The target is a Cro/Cl family transcriptional regulator from Turicimonas muris, or possibly one domain of it. The site spans helical surfaces and neighboring loops, mixing hydrophobic and polar side chains.

Target sequence: MLLKEFASVSGKGFGMRLARALNVTPGIAYRWINGEKPTIQRCLQISMYTQNQVRCEEIRPDIDWNLISKYQKPDDSYLESKLCTPKNQI

Starting nanobody: EVQLVESGGGLVQPGGSLRLSCAASDYSFSKYVMGWYRQAPGKGREFVAAINGDDNTVYADSVKGRFTISRDNSKNTVYLQMNSLRAEDTAVYYCAARDPEAPPETYWGQGTQVTVSS

Computed backbone of the complex, before any changes:
Amino acid sequence: MLLKEFASVSGKGFGMRLARALNVTPGIAYRWINGEKPTIQRCLQISMYTQNQVRCEEIRPDIDWNLISKYQKPDDSYLESKLCTPKNQI
Amino acid sequence: EVQLVESGGGLVQPGGSLRLSCAASDYSFSKYVMGWYRQAPGKGREFVAAINGDDNTVYADSVKGRFTISRDNSKNTVYLQMNSLRAEDTAVYYCAARDPEAPPETYWGQGTQVTVSS
Repeated sequence: MLLKEFASVSGKGFGMRLARALNVTPGIAYRWINGEKPTIQRCLQISMYTQNQVRCEEIRPDIDWNLISKYQKPDDSYLESKLCTPKNQI
Repeated sequence: EVQLVESGGGLVQPGGSLRLSCAASDYSFSKYVMGWYRQAPGKGREFVAAINGDDNTVYADSVKGRFTISRDNSKNTVYLQMNSLRAEDTAVYYCAARDPEAPPETYWGQGTQVTVSS
């Protein structure tokens, strides 16, 4: 699901909740929802926040997430770091 | 905890139709974002459709114009009407529910098999 689509079904408060969860201003969160490209780290954080319902490749399709996954190993086997786990495969 | 029970899956010919149902156990159903996901063998889980409490809908591009999501709050049930079915729609279909006002926590059903084969 695209971030904009996820936001549209989540209602008006989603942008504010995303901003608070990621410790950014609401303006930044709304720009991402409207298609501004987040950094790789912010893509991971957004995807984790949505429990991978918005995948990193759906936020930034211009990035080879398979290559990044190979080097970073999506092995945050636990949520301690709160970083996004790029689960674009089961 | 929300419990979700899918039904309505089965075997159908290409071009046929099925209607999936998902009954929710939680009285807060009317506020939830309800959705359908599917997983074909050897593939990742794929978004199909979602509907919120205000009946705003989103569809994956692969199903637009063929599938319709709807909800009946009096029955705590969400539906997926699947028309013009194709072999590529063969998958286990999962119902999903989340509270849009909380941090996204998603509840999943056990799934129902849809098989499109001649």

None of these binders has been made or assayed, so all structures and outcomes are predictions. Numbering runs sequentially along each chain, and residues belong to the binder unless marked as the target's. Each round modifies the reference, the best design so far.

## Round 1

Problem: What follows from Val33 to Phe, Asn56 to Gly and Pro104 to Val? Val33 rests on target Val9, Asn56 grazes target Ser8 and Val9, and Pro104 contacts target Tyr49 and Gln51.

Solution: The trio is predicted to diminish binding sharply and is discarded. No reliable pose emerges, and no single change can be blamed.

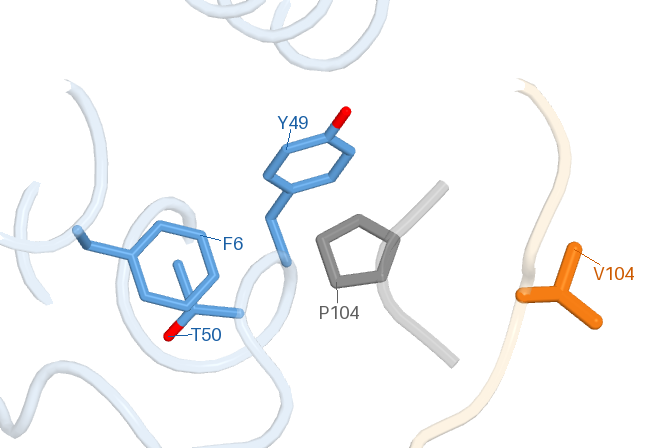
Pro104 to Val, overlaid on the reference pose near target Phe6, Tyr49 and Thr50, with the old side chain gray, the new orange and target residues blue. These views use one predicted model apiece and draw its polar contacts as dashes; the discussion ignores those that don't recur across predictions.

## Round 2

Problem: What about Val33 to Ser alone, at the CDR1 contact with target Val9?

Solution: This is expected to be a far weaker binder and is dropped. The model cannot place it confidently, suggesting that target Val9 needs a hydrophobic partner here.

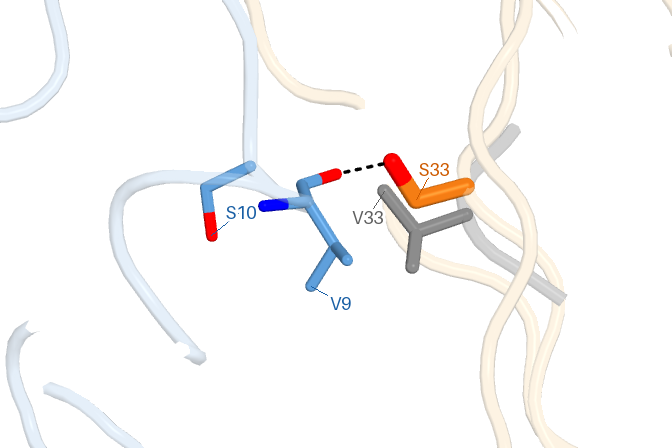
Val33 to Ser beside target Val9 and Ser10.

## Round 3

Problem: How do Arg98 to Tyr and Thr106 to Leu fare in CDR3? Arg98 lies against target Phe6 and hydrogen-bonds to target Ser10, while Thr106 bonds to target Gln51 and Gln53.

Solution: The pair outperforms in silico and becomes the reference. Tyr98 keeps both contacts and adds target Gln53. Leu106 retains the backbone bond to target Gln51 and now packs against target Gln53, and framework Arg45 gains a backbone bond to target Arg55. Tyrosine's ring and hydroxyl may suit this mixed surface, but neither change is isolated.

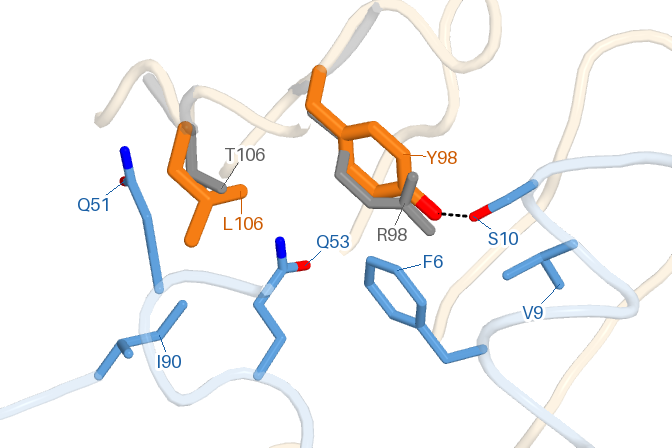
Arg98 to Tyr and Thr106 to Leu near target Phe6, Ser10, Gln51 and Gln53.

## Round 4

Problem: What do Asn56 to Thr and Glu105 to Leu do? The old residues only brush target Val9 and Gln51, respectively.

Solution: Predicted binding is about level, so the reference stays. Thr56 skims target Ser8 and Val9, and Leu105 finds no lasting partner. Both seem peripheral, although nearby Pro104 and Leu106 lose some contact.

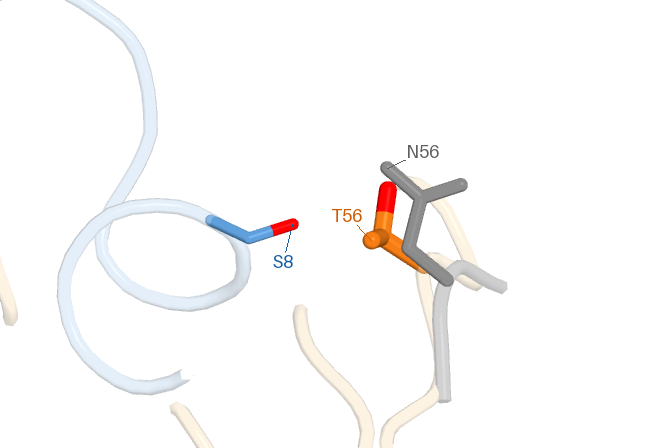
Asn56 to Thr beside target Ser8.

## Round 5

Problem: Does Asp55 to Gly matter, where the aspartate has no consistent target contact?

Solution: It makes little difference in silico and is set aside. Glycine makes no lasting contact either, so this charge appears dispensable.

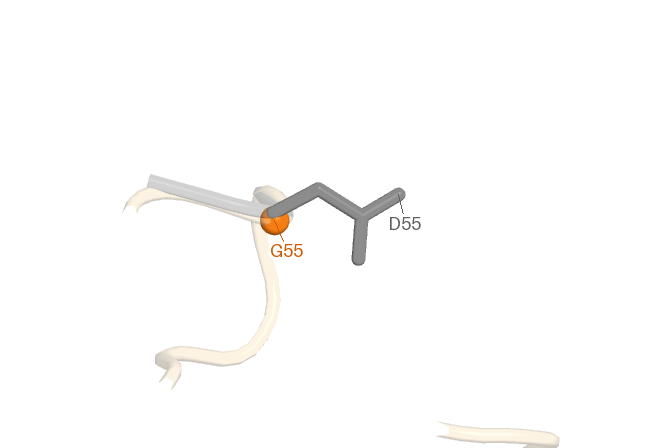
Asp55 to Gly, with no target residue close enough to draw.

## Round 6

Problem: What happens with Glu105 to Asp, shortening a side chain that grazes target Gln51?

Solution: Expected binding holds steady, and the reference stands. Asp105 hydrogen-bonds to target Gln51 while Pro104 loses its backbone bond there, perhaps an even trade.

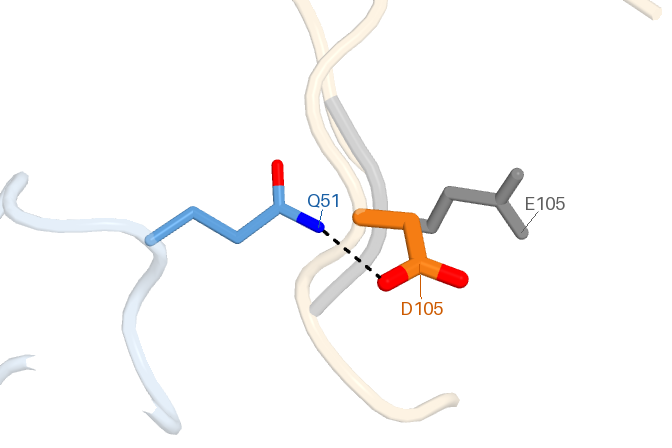
Glu105 to Asp beside target Gln51.

## Round 7

Problem: How do Tyr98 to Asn, Pro100 to Ser and Pro103 to Trp combine? Tyr98 meets target Phe6, Ser10 and Gln53, Pro100 meets target Ser10 and Arg17, and Pro103 meets target Tyr49.

Solution: They are predicted to weaken binding greatly and are dropped. No dependable pose remains. Replacing two prolines may loosen CDR3 just as it loses the tyrosine's packing.

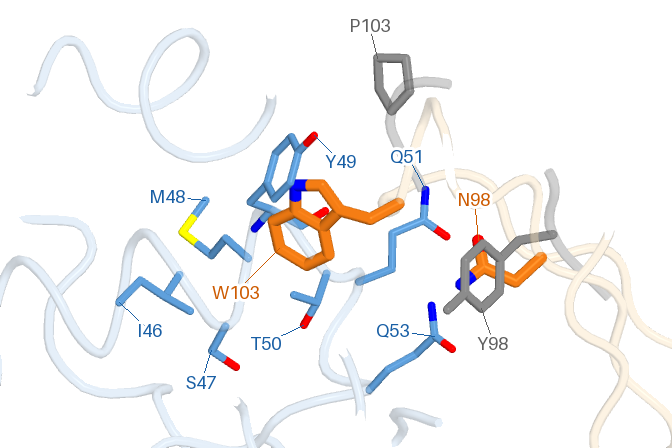
Pro103 to Trp and Tyr98 to Asn, overlaid on the reference pose near target Tyr49, Gln51 and Gln53.

## Round 8

Problem: What comes of Val33 to Ile with Leu106 to Thr? Val33 touches target Val9, and Leu106 engages target Gln51 and Gln53.

Solution: This variant underperforms in silico and is not kept. Ile33 reaches target Ser10 as well as Val9, Tyr98 loses its bond to that serine, and Thr106 only skims both glutamines. Isoleucine may crowd the area, though the effects cannot be separated.

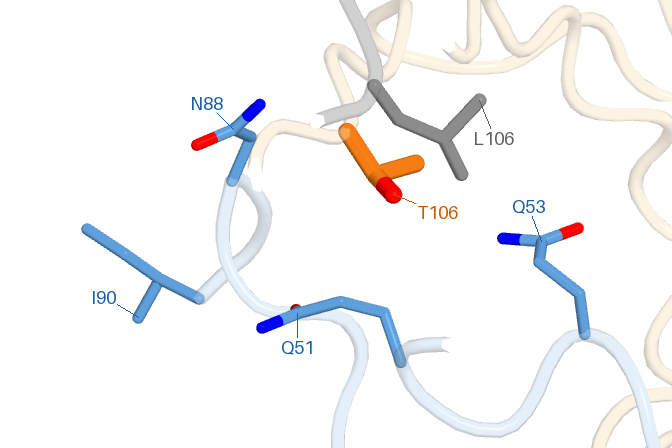
Leu106 to Thr near target Gln51 and Gln53.

## Round 9

Problem: What does Asn56 to Phe do at a glancing contact with target Val9?

Solution: Predicted binding scarcely moves, so Asn56 stays. The ring settles against target Ser8 and Val9, but extra packing at this edge apparently adds little.

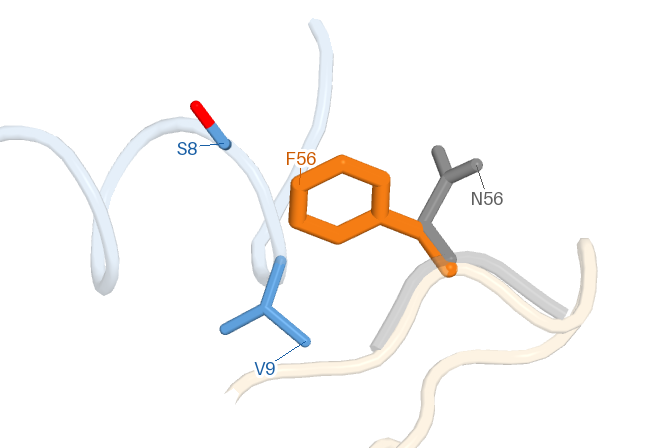
Asn56 to Phe beside target Ser8 and Val9.

## Round 10

Problem: What is the effect of Pro103 to Ser, where proline leans on target Tyr49?

Solution: The variant ties in silico and is passed over. Ser103 hardly reaches that tyrosine, and Pro104 and Leu106 lose backbone bonds to target Gln51. The contacts do not explain the tie.

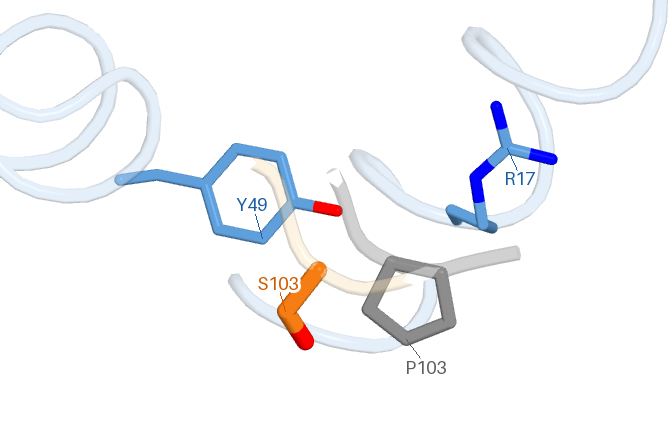
Pro103 to Ser near target Arg17 and Tyr49.

## Round 11

Problem: How do Val58 to Ile and Tyr59 to Lys perform? Val58 sits against target Glu5 and Val9, and Tyr59 brushes that glutamate.

Solution: They are expected to hurt, and both are dropped. The contacts stay the same, leaving the decline unexplained.

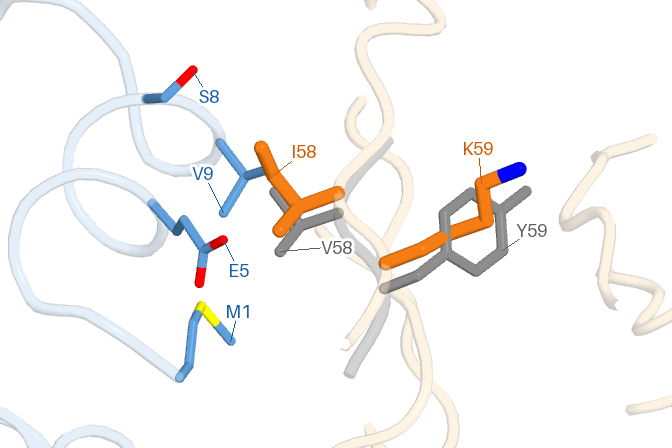
Val58 to Ile and Tyr59 to Lys near target Glu5 and Val9.

## Round 12

Problem: What does Tyr98 to His do to the position linking target Phe6, Ser10 and Gln53?

Solution: Predicted binding is similar, and tyrosine stays. The pose shifts, with His98 still against target Phe6 but bonding to target Gln53 instead of Ser10. Another polar ring can apparently serve here.

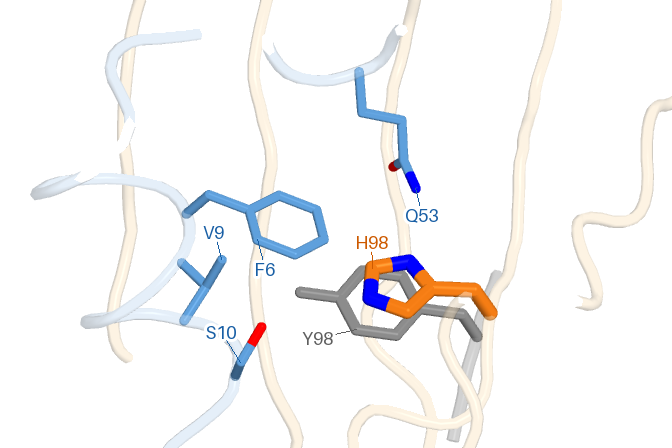
Tyr98 to His among target Phe6, Ser10 and Gln53.

## Round 13

Problem: What follows from Asn52 to Met, Asn56 to Tyr and Pro100 to Asn? Asn52 touches target Val9 and bonds to its backbone, Asn56 grazes it, and Pro100 contacts target Ser10 and Arg17.

Solution: The set underperforms badly in silico and is discarded, with no convincing pose. Since position 56 tolerates phenylalanine, the other two changes are likelier causes.

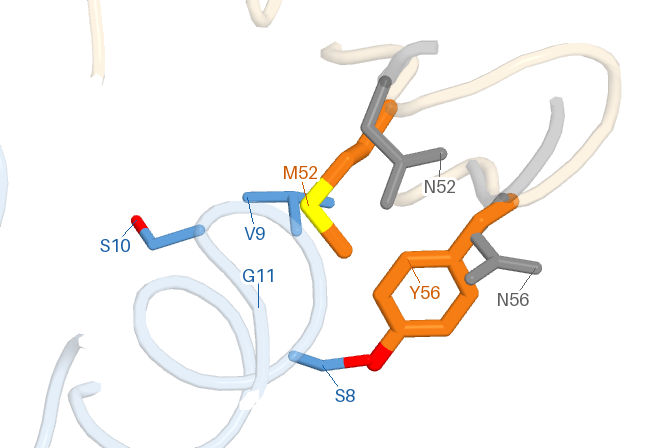
Asn56 to Tyr and Asn52 to Met, overlaid on the reference pose near target Ser8, Val9 and Ser10.

## Round 14

Problem: What about Ala50 to Gly and Glu101 to Tyr? The old residues lightly touch target Met1 and Arg17, respectively.

Solution: The pair is predicted to diminish binding and is not kept. Gly50 loses contact, Tyr101 lies against target Arg17, and Pro104 and Leu106 each lose an interaction. Removing a negative charge near arginine, or loosening the backbone with glycine, could be responsible.

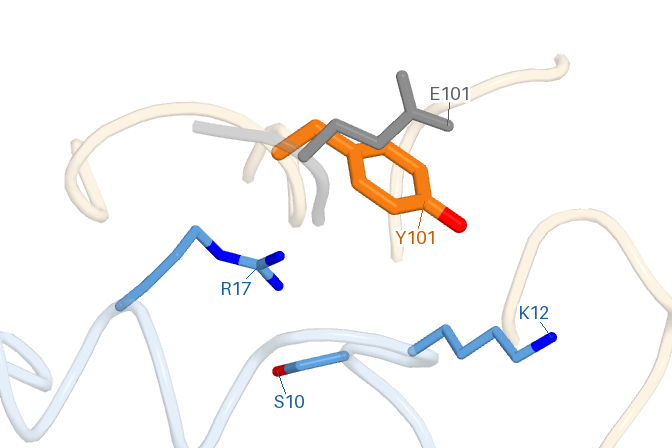
Glu101 to Tyr near target Ser10, Lys12 and Arg17.

## Round 15

Problem: How do Asn52 to Arg and Tyr98 to Leu fare? Asn52 holds target Val9, and Tyr98 spans target Phe6, Ser10 and Gln53.

Solution: A much weaker binder is expected, so the reference stands. No trustworthy pose is found. Arginine may be too long for the backbone bond, and leucine's side chain cannot hydrogen-bond.

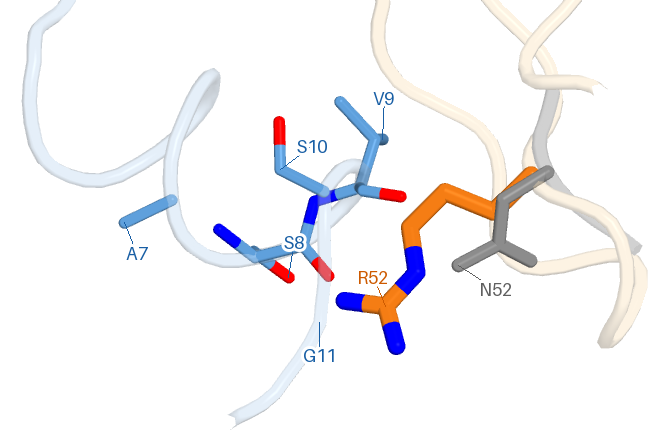
Asn52 to Arg, overlaid on the reference pose near target Ser8, Val9 and Ser10.

## Round 16

Problem: What does Pro104 to Trp do? Proline touches target Phe6, Tyr49 and Thr50, and its backbone bonds to target Gln51.

Solution: It is predicted to boost binding substantially and becomes the reference. Trp104 packs against target Tyr49, and their backbones hydrogen-bond. Glu101, Pro103 and Leu106 gain packing on target Arg17, Phe6 and Gln51, respectively, although Val58 leaves target Val9 and Leu106 loses its backbone bond.

The gain may come from the broad ring together with a backbone NH, which proline lacks. Valine also has that NH, but its accompanying changes in round 1 prevent a clean comparison.

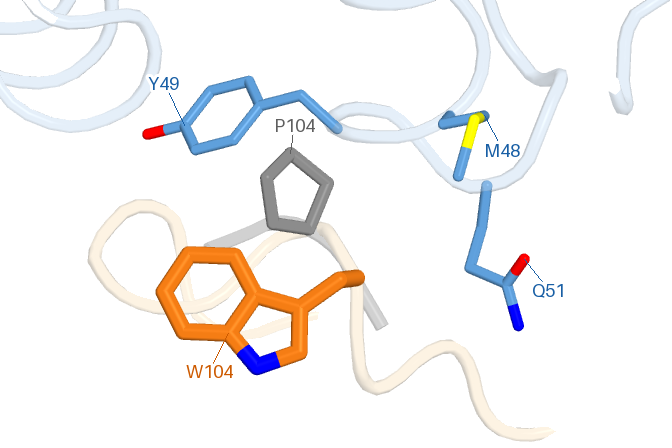
Pro104 to Trp near target Met48, Tyr49 and Gln51, with the old binder overlaid on the new pose.

## Round 17

Problem: How do Asp55 to Gly, Asn56 to Thr and Leu106 to Thr combine? Asp55 has no regular partner, Asn56 brushes target Val9, and Leu106 rests on target Gln51 and Gln53.

Solution: They are predicted to strengthen binding, and all three carry forward. Thr106 packs against and bonds to both glutamines, while Gly55 and Thr56 remain peripheral. Tyr37, Arg45 and Ala50 gain contacts with target Gln53, Asn52 and Val9, respectively. Threonine may fit better alongside Trp104 than it did in round 8, but its contribution is not isolated.

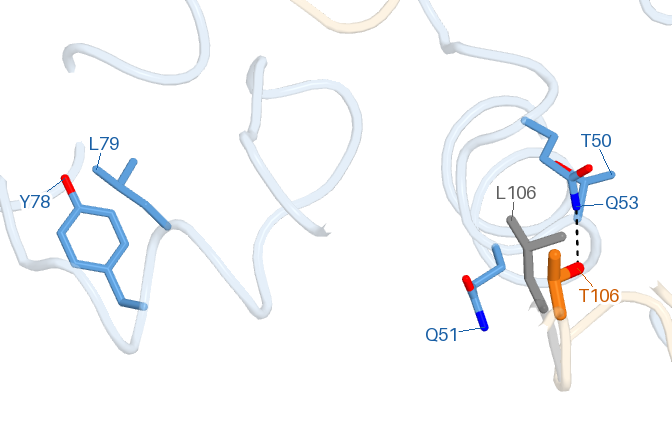
Leu106 to Thr near target Thr50, Gln51 and Gln53.

## Round 18

Problem: What comes of Asn52 to Tyr with Tyr98 to Ile? Asn52 bonds to target Val9's backbone, and Tyr98 contacts target Phe6, Ser10 and Gln53.

Solution: The pair is expected to hurt severely and is dropped. The pose becomes uncertain, possibly because both side-chain hydrogen bonds are disturbed at once.

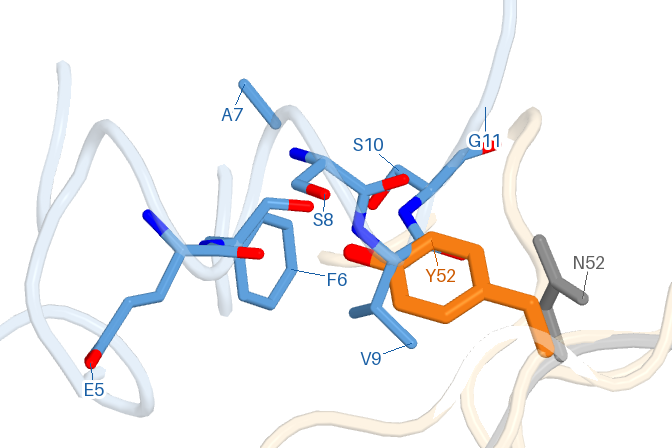
Asn52 to Tyr, overlaid on the reference pose near target Ser8, Val9 and Ser10.

## Round 19

Problem: What do Lys31 to Arg, Tyr98 to Thr and Trp104 to Pro do? Lys31 has no persistent contact, Tyr98 meets target Phe6, Ser10 and Gln53, and Trp104 engages target Tyr49 and Gln51.

Solution: This is predicted to weaken binding greatly, so the reference stays. Arg31 remains unengaged, and Thr98 touches target Phe6 and bonds to target Gln53 but loses target Ser10. Pro104 packs against target Phe6 and Tyr49 without either backbone bond, and the recent gains at Tyr37, Arg45 and Ala50 vanish. Round 16 suggests that losing tryptophan explains much of the decline.

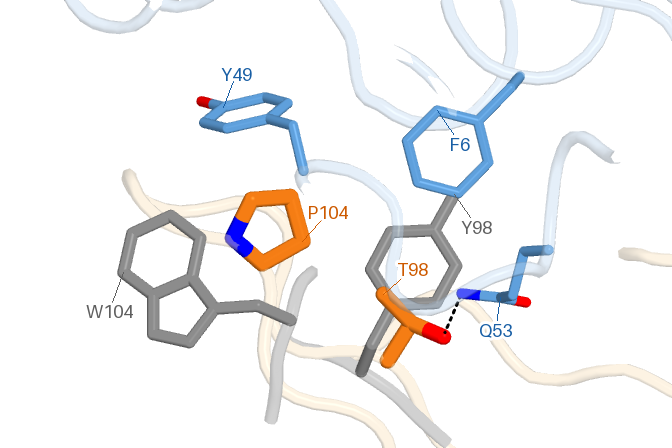
Trp104 to Pro and Tyr98 to Thr near target Phe6, Tyr49 and Gln53, with the old binder overlaid on the new pose.

## What the target wants

The best design comes from round 17 and differs from the start by Asp55 to Gly, Asn56 to Thr, Arg98 to Tyr and Pro104 to Trp. It is expected to be a far stronger binder, with a confidently modelled interface.

Final sequence: EVQLVESGGGLVQPGGSLRLSCAASDYSFSKYVMGWYRQAPGKGREFVAAINGDGTTVYADSVKGRFTISRDNSKNTVYLQMNSLRAEDTAVYYCAAYDPEAPWETYWGQGTQVTVSS

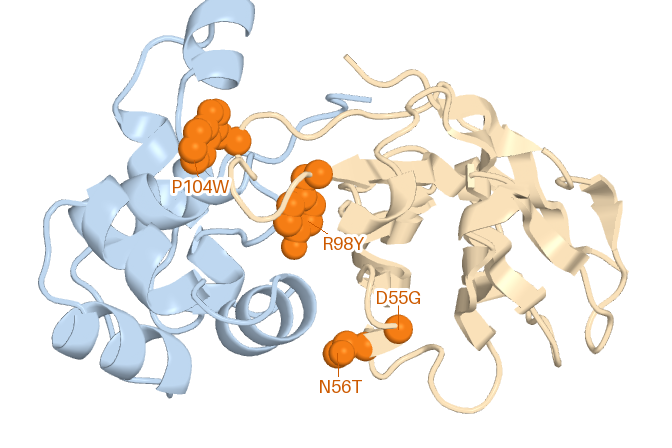
The final complex, with the target pale blue, the binder pale orange and side chains that differ from the start as orange spheres.

The predictions favor tryptophan at 104 against target Tyr49, the clearest single gain, and a polar ring at 98 between target Phe6, Ser10 and Gln53. Around target Val9 they favor compact residues: hydrophobic Val33 and Ala50, plus Asn52 for its hydrogen bond.

In the final model, Thr106 and framework Tyr37 and Trp108 supply hydrogen bonds and packing around target Gln51 and Gln53. Pro100 and Glu101 hold target Arg17, the glutamate through a salt bridge. Positions 55, 56 and 105 appear tolerant, as does serine at 103.

The predictions argue against serine at 33 and proline at 104. Larger residues at 33 or 52, nonaromatic replacements for Tyr98 and loss of Pro100 also look risky, though they appear only alongside other changes.